# Reshaping a minibinder against MoaE

A tryptophan, set on a strand near a loop proline and tyrosine, marks the site studied here on the molybdenum cofactor biosynthesis protein MoaE from a Candidatus Bathyarchaeota archaeon. All structures and binding outcomes below come from computer prediction, not measurement.

Target sequence: MKVKISDKLDDLNSLLNEIKETSTDIGAIIIFVGSVRGLGRDGERVLRLEYEAYEGVVEKTLEKIISDLKDKYGIIDAIVEHKIGPAHVGEDTVYALVASRHREEGFKSLIELIERLKHEVPIWKREVTEKGSYWIKST

Starting binder: SSLLTDEEVREELKEIDEFFDNAKKIVREMIPSSSPEAQEKLRRILEKLEEAQRAFKKDVRRQRRPQ

Folding the sequences together gives this model.
Amino acid sequence: MKVKISDKLDDLNSLLNEIKETSTDIGAIIIFVGSVRGLGRDGERVLRLEYEAYEGVVEKTLEKIISDLKDKYGIIDAIVEHKIGPAHVGEDTVYALVASRHREEGFKSLIELIERLKHEVPIWKREVTEKGSYWIKST
Amino acid sequence: SSLLTDEEVREELKEIDEFFDNAKKIVREMIPSSSPEAQEKLRRILEKLEEAQRAFKKDVRRQRRPQ
């Protein structure tokens, strides 16, 4: 497994190649890409998001989540990368990749991974709009 | 820009508390097995989580619809 928070995401094609090398039994890879949308709450124009997180805590939490998903769904591996600092409209902020033998457990696992990332992992953001800013939980 | 009802404020505050209380629990559980230097950093992270939690709650309360 690979878990990383950084001011810059690794190249997505490189991550795809990395997870493919973990096993010859992979029959499906499911990928989630999170990006900054141009309209925020109430339709205001978003200028940027500013992500905050604490190293060590986030990685440990995500590693536990991925380990739980391996036990629950029998997935082969997962990669999660999340950006910290400023992210402008159209930029990618999270890559989550799940490799599995078959697509069904891959989809189920990715859905749960994203929900747990949103609710259990201590990453939060400040949405900066034309009219001001406010704090938002991750996603 | 829409304002929140009293019920919506209560629900948002509950979700914020659940999120940050869980994050603080995770950090507290890491401390006993950590080096003295890492323990210091983790205790500072706890303080920052408390500050962030207060800031989120203040922001939600600022959005309350007048009664």

The 67-residue binder begins without a reliable pose on the target. Each design mutates the running best, and mutations always refer to the binder.

## A23E

Problem: What does a glutamate do in the first helix?

Solution: A23E is predicted to bind worse and is dropped. Neither version docks convincingly, so contacts cannot say why.

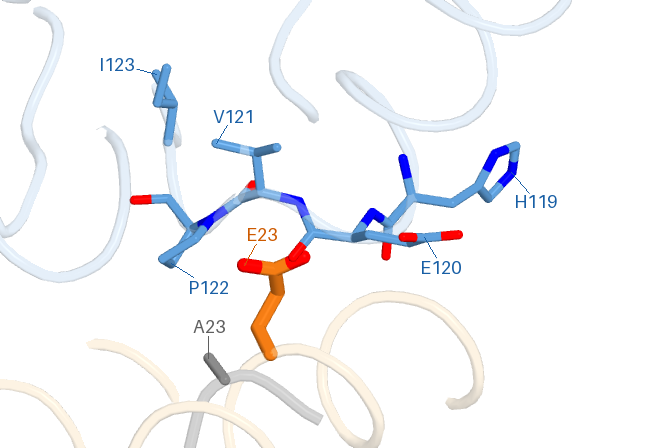
A23E near target H119 to I123, with the old side chain gray, the new one orange and target residues blue. The close-ups each come from a single predicted structure, whose polar contacts are dashed; a bond that most other predictions lack is treated as absent in the text.

## D59P

Problem: How does proline fare in the second helix?

Solution: Predicted binding is worse with D59P, so the start remains the running best. The pose is still uncertain, though proline's tendency to disrupt helices may contribute.

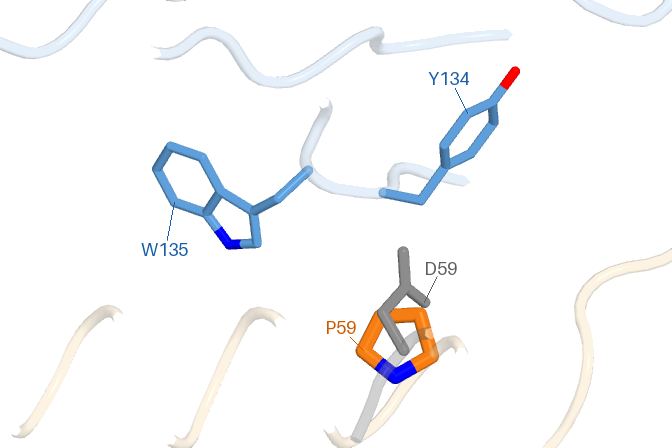
D59P near target Y134 and W135.

## L49Y

Problem: What if a second-helix leucine becomes aromatic?

Solution: L49Y is predicted to bind better and becomes the running best. A defined pose emerges, with the tyrosine against target Y54, P122 and W124. Its flat ring plausibly suits this cluster of rings.

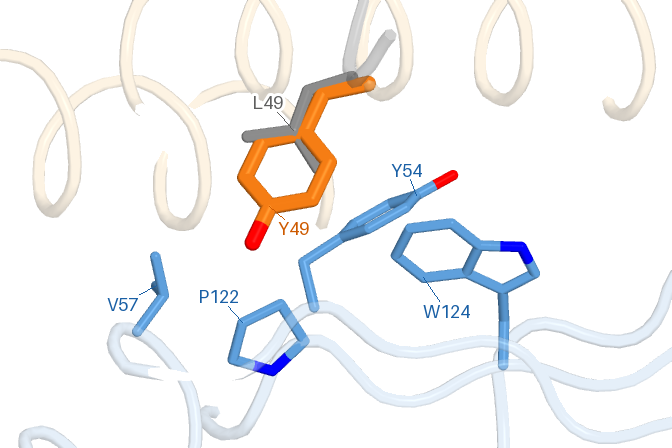
L49Y with target Y54, V57, P122 and W124.

## S2R

Problem: Does arginine suit the N-terminal loop?

Solution: S2R leaves predicted binding about the same and is not kept. Serine hydrogen-bonds to target D42, including through the backbone, whereas arginine only grazes it. Those bonds seem dispensable.

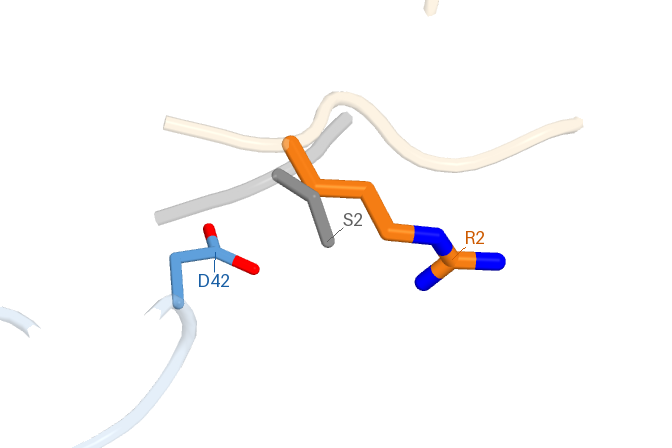
S2R beside target D42.

## S2A, F19L, N22A, A23K

Problem: What follows from changing the loop and first helix together?

Solution: With S2A, F19L, N22A and A23K, the design is predicted to bind far worse and is discarded. No dependable pose remains. Previously, binder S2 bonded to target D42, F19 lay against target H119, V121, P122 and K137, N22 bonded to the target E120 backbone, and A23 met target P122. Lysine may crowd that proline, but the effects cannot be separated.

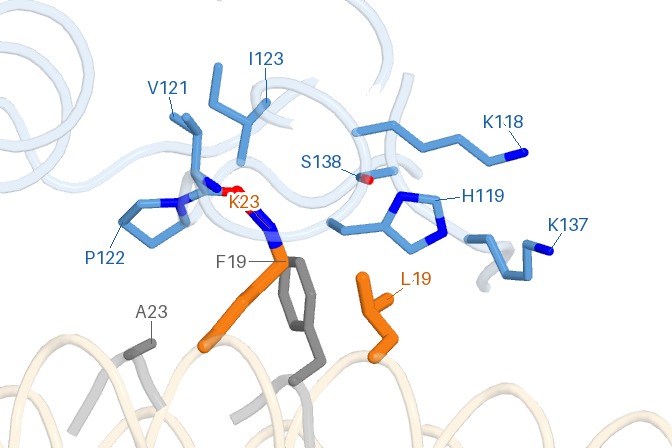
F19L and A23K near target H119, V121, P122 and K137.

## F56M

Problem: Can a flexible chain replace a second-helix ring?

Solution: The model predicts better binding for F56M, the new running best. Both side chains touch target W124, W135, I136 and K137, so the contacts leave the gain unexplained. Methionine may mould more easily to that surface.

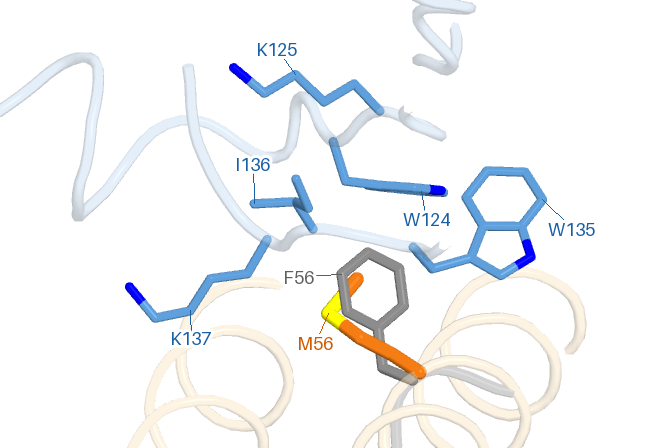
F56M with target W124, W135, I136 and K137.

## S2M, E12D, F19M, N22D

Problem: What about methionines and aspartates in the loop and first helix?

Solution: S2M, E12D, F19M and N22D are predicted to bind far worse together and are rejected. The pose becomes unreliable, taking with it binder E12's salt bridge to target R41 and binder F19's packing around target P122. Binder S2 and N22 had only marginal contacts here, but no culprit is isolated.

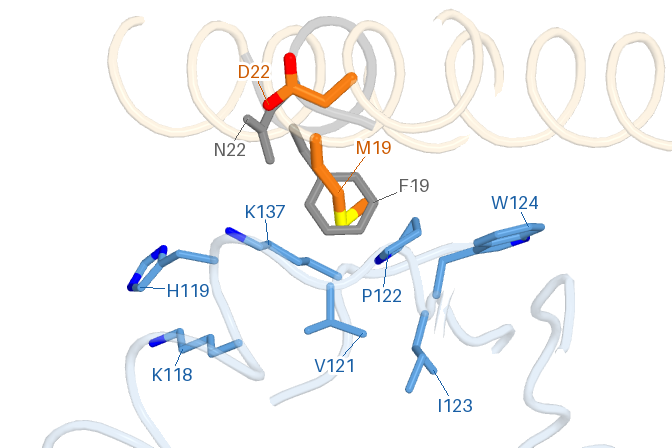
F19M and N22D near target H119, V121, P122 and K137.

## K14R, D59Q

Problem: How does one mutation in each helix play out?

Solution: K14R with D59Q is predicted to bind better, and both carry forward. Binder position 14 makes no lasting contact either way. Glutamine keeps aspartate's packing on target Y134 and hydrogen bond to the W135 backbone, and now also rests against W135. Binder F19 gains target S138. Glutamine's longer reach may help, though neither mutation is tested alone.

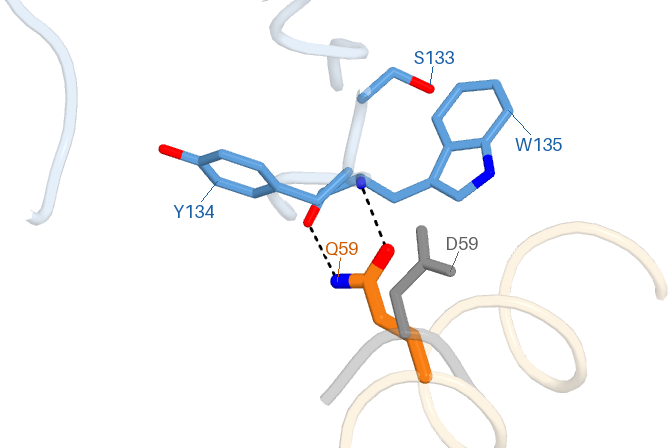
D59Q with target S133, Y134 and W135.

## E12Q, F19E, Q59M, Q63E

Problem: What happens when charges shift in both helices?

Solution: Far worse binding is predicted for E12Q, F19E, Q59M and Q63E, which are set aside. No clear pose survives. Binder E12 and Q63 only brushed the target, so likelier causes are a charge in F19's largely nonpolar seat and a methionine side chain unable to replace Q59's hydrogen bonding.

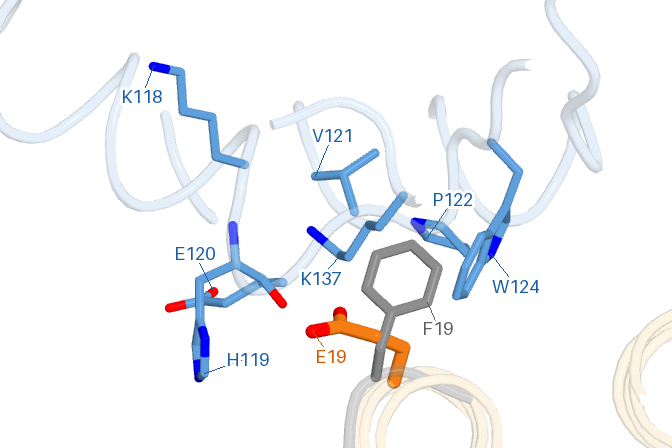
F19E near target V121, P122, W124 and K137.

## E15H, M30W, K41H, Y49W

Problem: Is there room for new rings in both helices?

Solution: E15H, M30W, K41H and Y49W give a design predicted to bind far worse, and none is kept. Docking becomes uncertain. Binder E15 had a salt bridge with target K137, M30 lay on target V57 and K60, K41 skimmed target E55, and Y49 sat in the ring cluster. Lost charge pairing or excess bulk could be responsible.

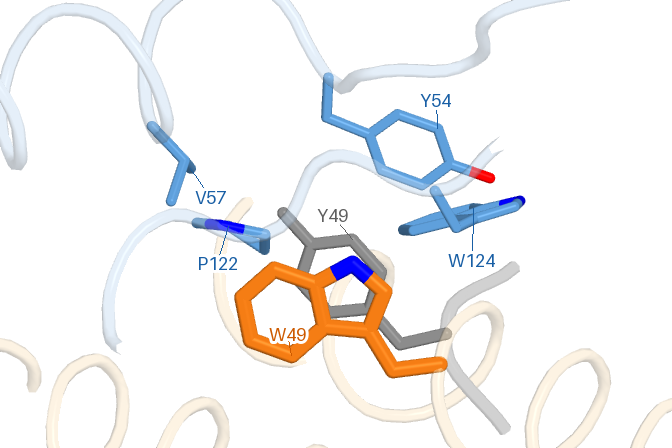
Y49W near target Y54, V57, P122 and W124.

## F20W, I26T, S33E, K48R

Problem: How does a mix of aromatic and polar substitutions fare?

Solution: The combination of F20W, I26T, S33E and K48R is predicted to bind better and becomes the running best. Arginine keeps lysine's contact with target Y54, adding target W124 and a salt bridge to target E52. Tryptophan, like phenylalanine, meets target W124. Threonine loosens the contact with target T61, and glutamate just reaches target K60.

Elsewhere, binder F19 gains target H119, while binder E15 and A52 lose packing on target K137 and W124, respectively. The salt bridge is an attractive explanation, but credit belongs to the group.

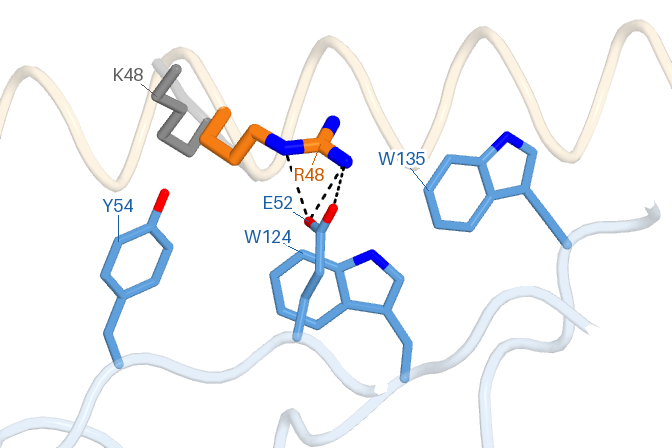
K48R with target E52, Y54, W124 and W135.

## A52M

Problem: What does a longer side chain do at binder position 52?

Solution: A52M is predicted to bind better and is adopted. Alanine hardly reached target W124, while methionine lies against both W124 and W135. Filling that space apparently outweighs binder R48's loss of contact with W124.

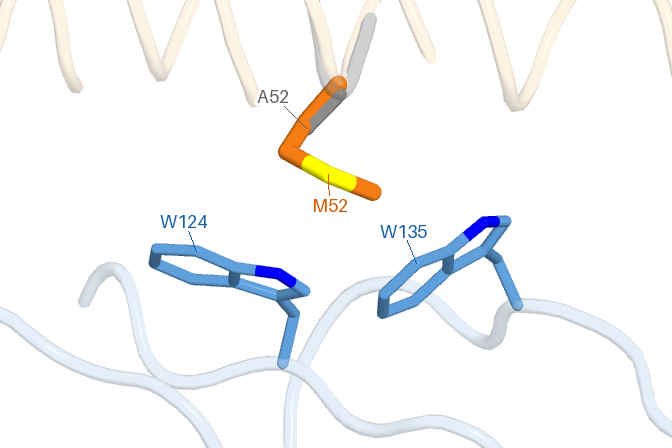
A52M with target W124 and W135.

## S2N, A55V

Problem: What comes of modest enlargements in the loop and second helix?

Solution: Predicted binding hardly moves with S2N and A55V, so the running best stands. Two faint contacts become firmer: asparagine hydrogen-bonds to target D42 and valine leans on target W135. Extra contacts need not bring a gain.

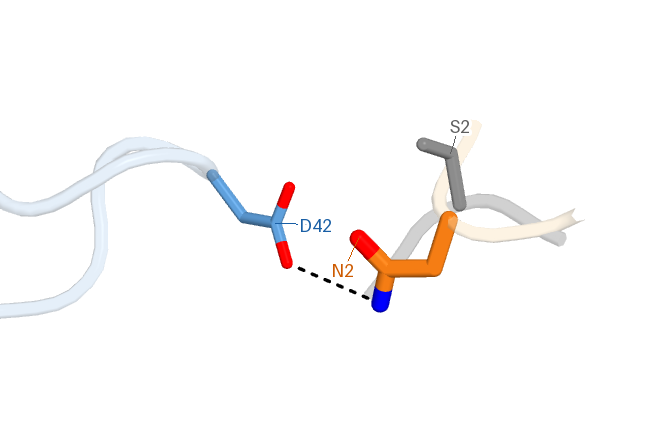
S2N beside target D42.

## N22E, Q59M

Problem: Can the binder's amides at 22 and 59 be exchanged?

Solution: N22E with Q59M is predicted to bind far worse and is dropped. The pose is no longer trustworthy. The original residues hydrogen-bond to the target backbone at E120 and W135, respectively, and neither replacement side chain normally donates such a bond. Either loss could matter.

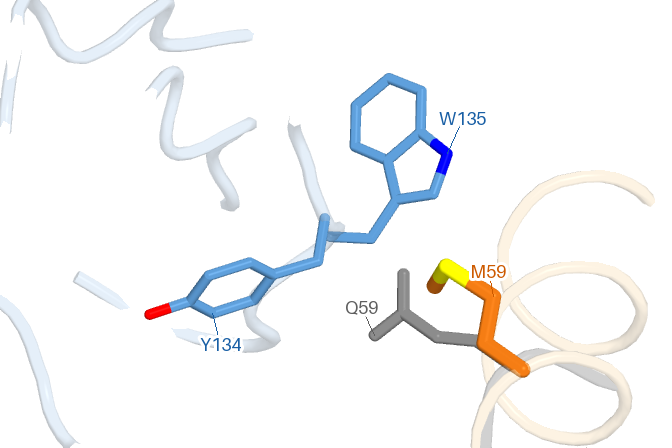
Q59M near target Y134 and W135, with the variant overlaid on the earlier design's pose.

## W20I

Problem: Can a branched side chain stand in for the first-helix tryptophan?

Solution: W20I is predicted to bind far worse, so tryptophan stays. Isoleucine still touches target W124. Binder F19 gains W124 too and binder S2 bonds to target D42, but binder N22 loses its bond to the target E120 backbone. An aromatic ring may hold the helix in a better position.

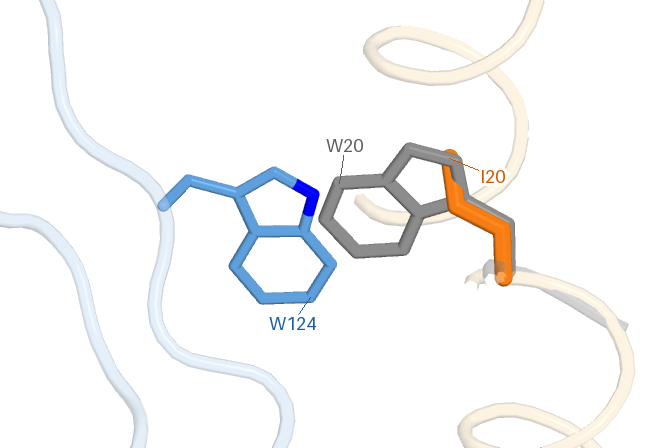
W20I beside target W124.

## R48W

Problem: Does tryptophan suit a position beside target Y54?

Solution: The prediction for R48W is far worse binding, and it is rejected. Tryptophan contacts target Y54 and W124, and binder Y49 gains target V57. However, the salt bridge to target E52 and binder N22's backbone bond disappear, suggesting that added packing cannot replace them.

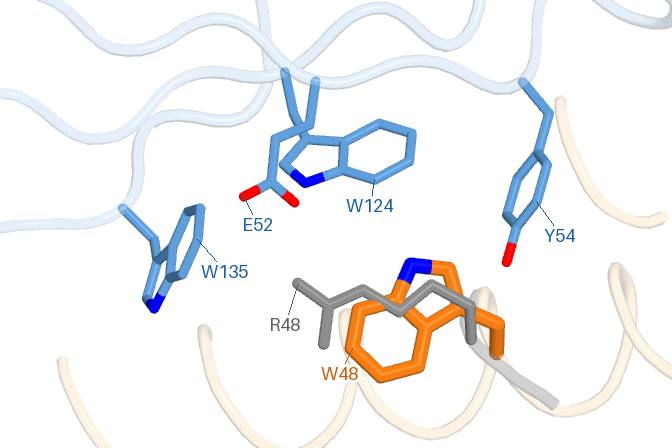
R48W with target E52, Y54, W124 and W135.

## T26S, M52V, M56W, Q59I

Problem: What if several side chains change size and shape?

Solution: Together, T26S, M52V, M56W and Q59I are predicted to bind far worse and are discarded. No convincing pose is found. Binder T26 only skirted the target, whereas the other three lined target W135. Valine may be too short, tryptophan too bulky or isoleucine too nonpolar.

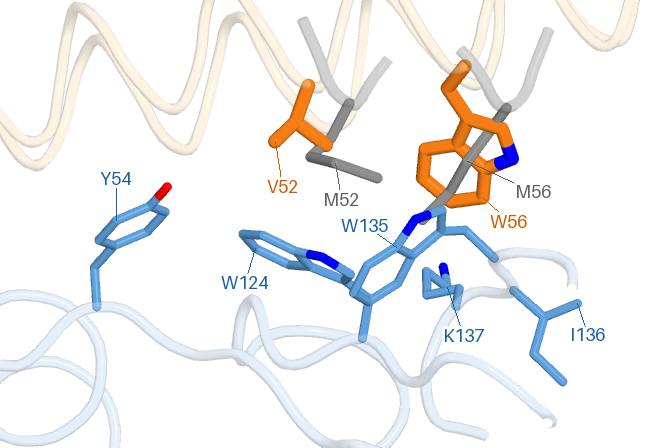
M56W and M52V near target W124, W135, I136 and K137.

## N22D, R48Y

Problem: How do an aspartate at 22 and a tyrosine at 48 combine?

Solution: N22D and R48Y are predicted to bind far worse, leaving the running best unchanged. The pose is again unresolved. The pair removes the amide that bonds to the target E120 backbone and the charge that pairs with target E52, and either may be responsible.

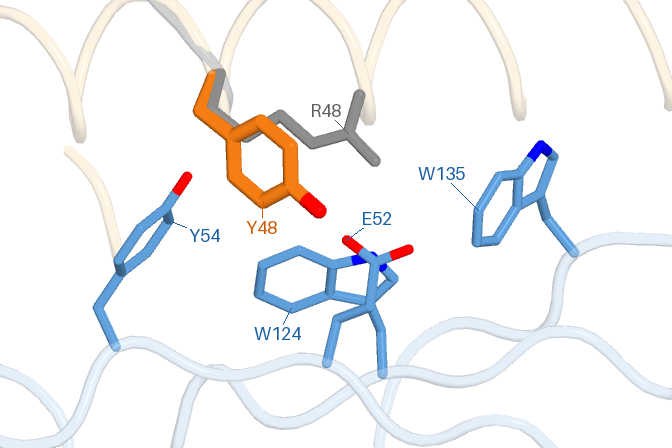
R48Y near target E52, Y54, W124 and W135, with the variant overlaid on the earlier design's pose.

## R48E

Problem: What does reversing the charge at binder position 48 do?

Solution: R48E is predicted to bind worse and is not kept. Contact with target Y54 persists and binder S2 gains a backbone bond to target D42, but the salt bridge to target E52 is gone. Glutamate costs less than tryptophan did, so shape probably matters alongside charge.

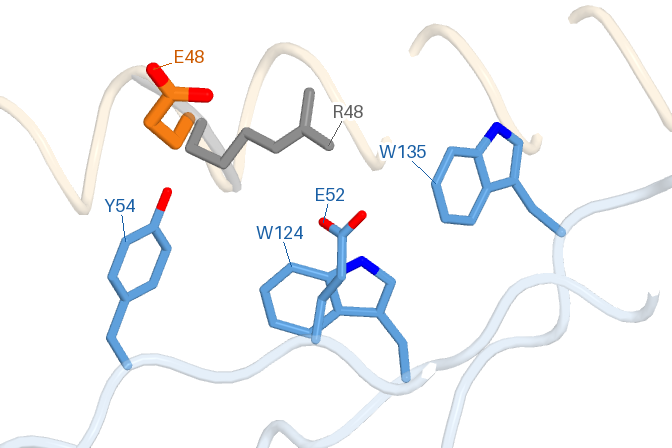
R48E with target E52, Y54, W124 and W135.

## What this target wants

The best design overall carries K14R, F20W, I26T, S33E, K48R, L49Y, A52M, F56M and D59Q. It has a confidently modelled interface and is predicted to bind far better than the start.

Final binder: SSLLTDEEVREELREIDEFWDNAKKTVREMIPESSPEAQEKLRRILERYEEMQRAMKKQVRRQRRPQ

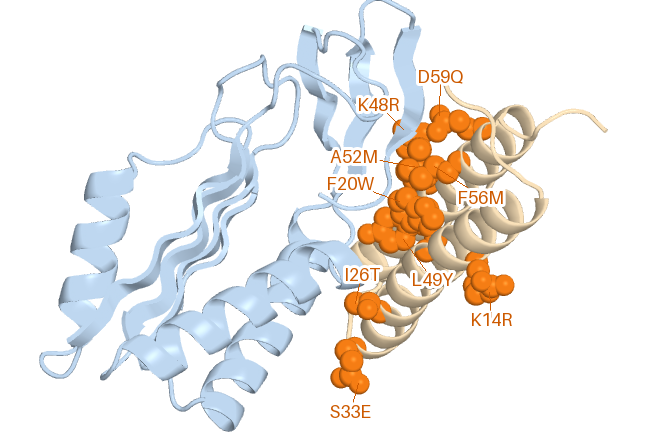
The final complex, with the target pale blue, the binder pale orange and side chains that differ from the start as orange spheres.

The predictions favor nonpolar coverage of target P122, W124 and W135. On the binder, that means tyrosine at 49, flexible methionines at 52 and 56, and an aromatic ring at 20. Binder F19 covers target V121 and P122, though it is only ever changed alongside other residues. Binder V27, M30 and I45 extend the packing to target V57.

Around this core, the predictions favor arginine at binder position 48, paired with target E52. The final model also holds binder E15 against target K137, and the amides of binder N22 and Q59 by the target backbone at E120 and W135.

Avoid isoleucine at binder position 20 and tryptophan or glutamate at 48, and be wary of replacing F19, N22 or Q59. Bonds from binder position 2 to target D42 bring little predicted benefit.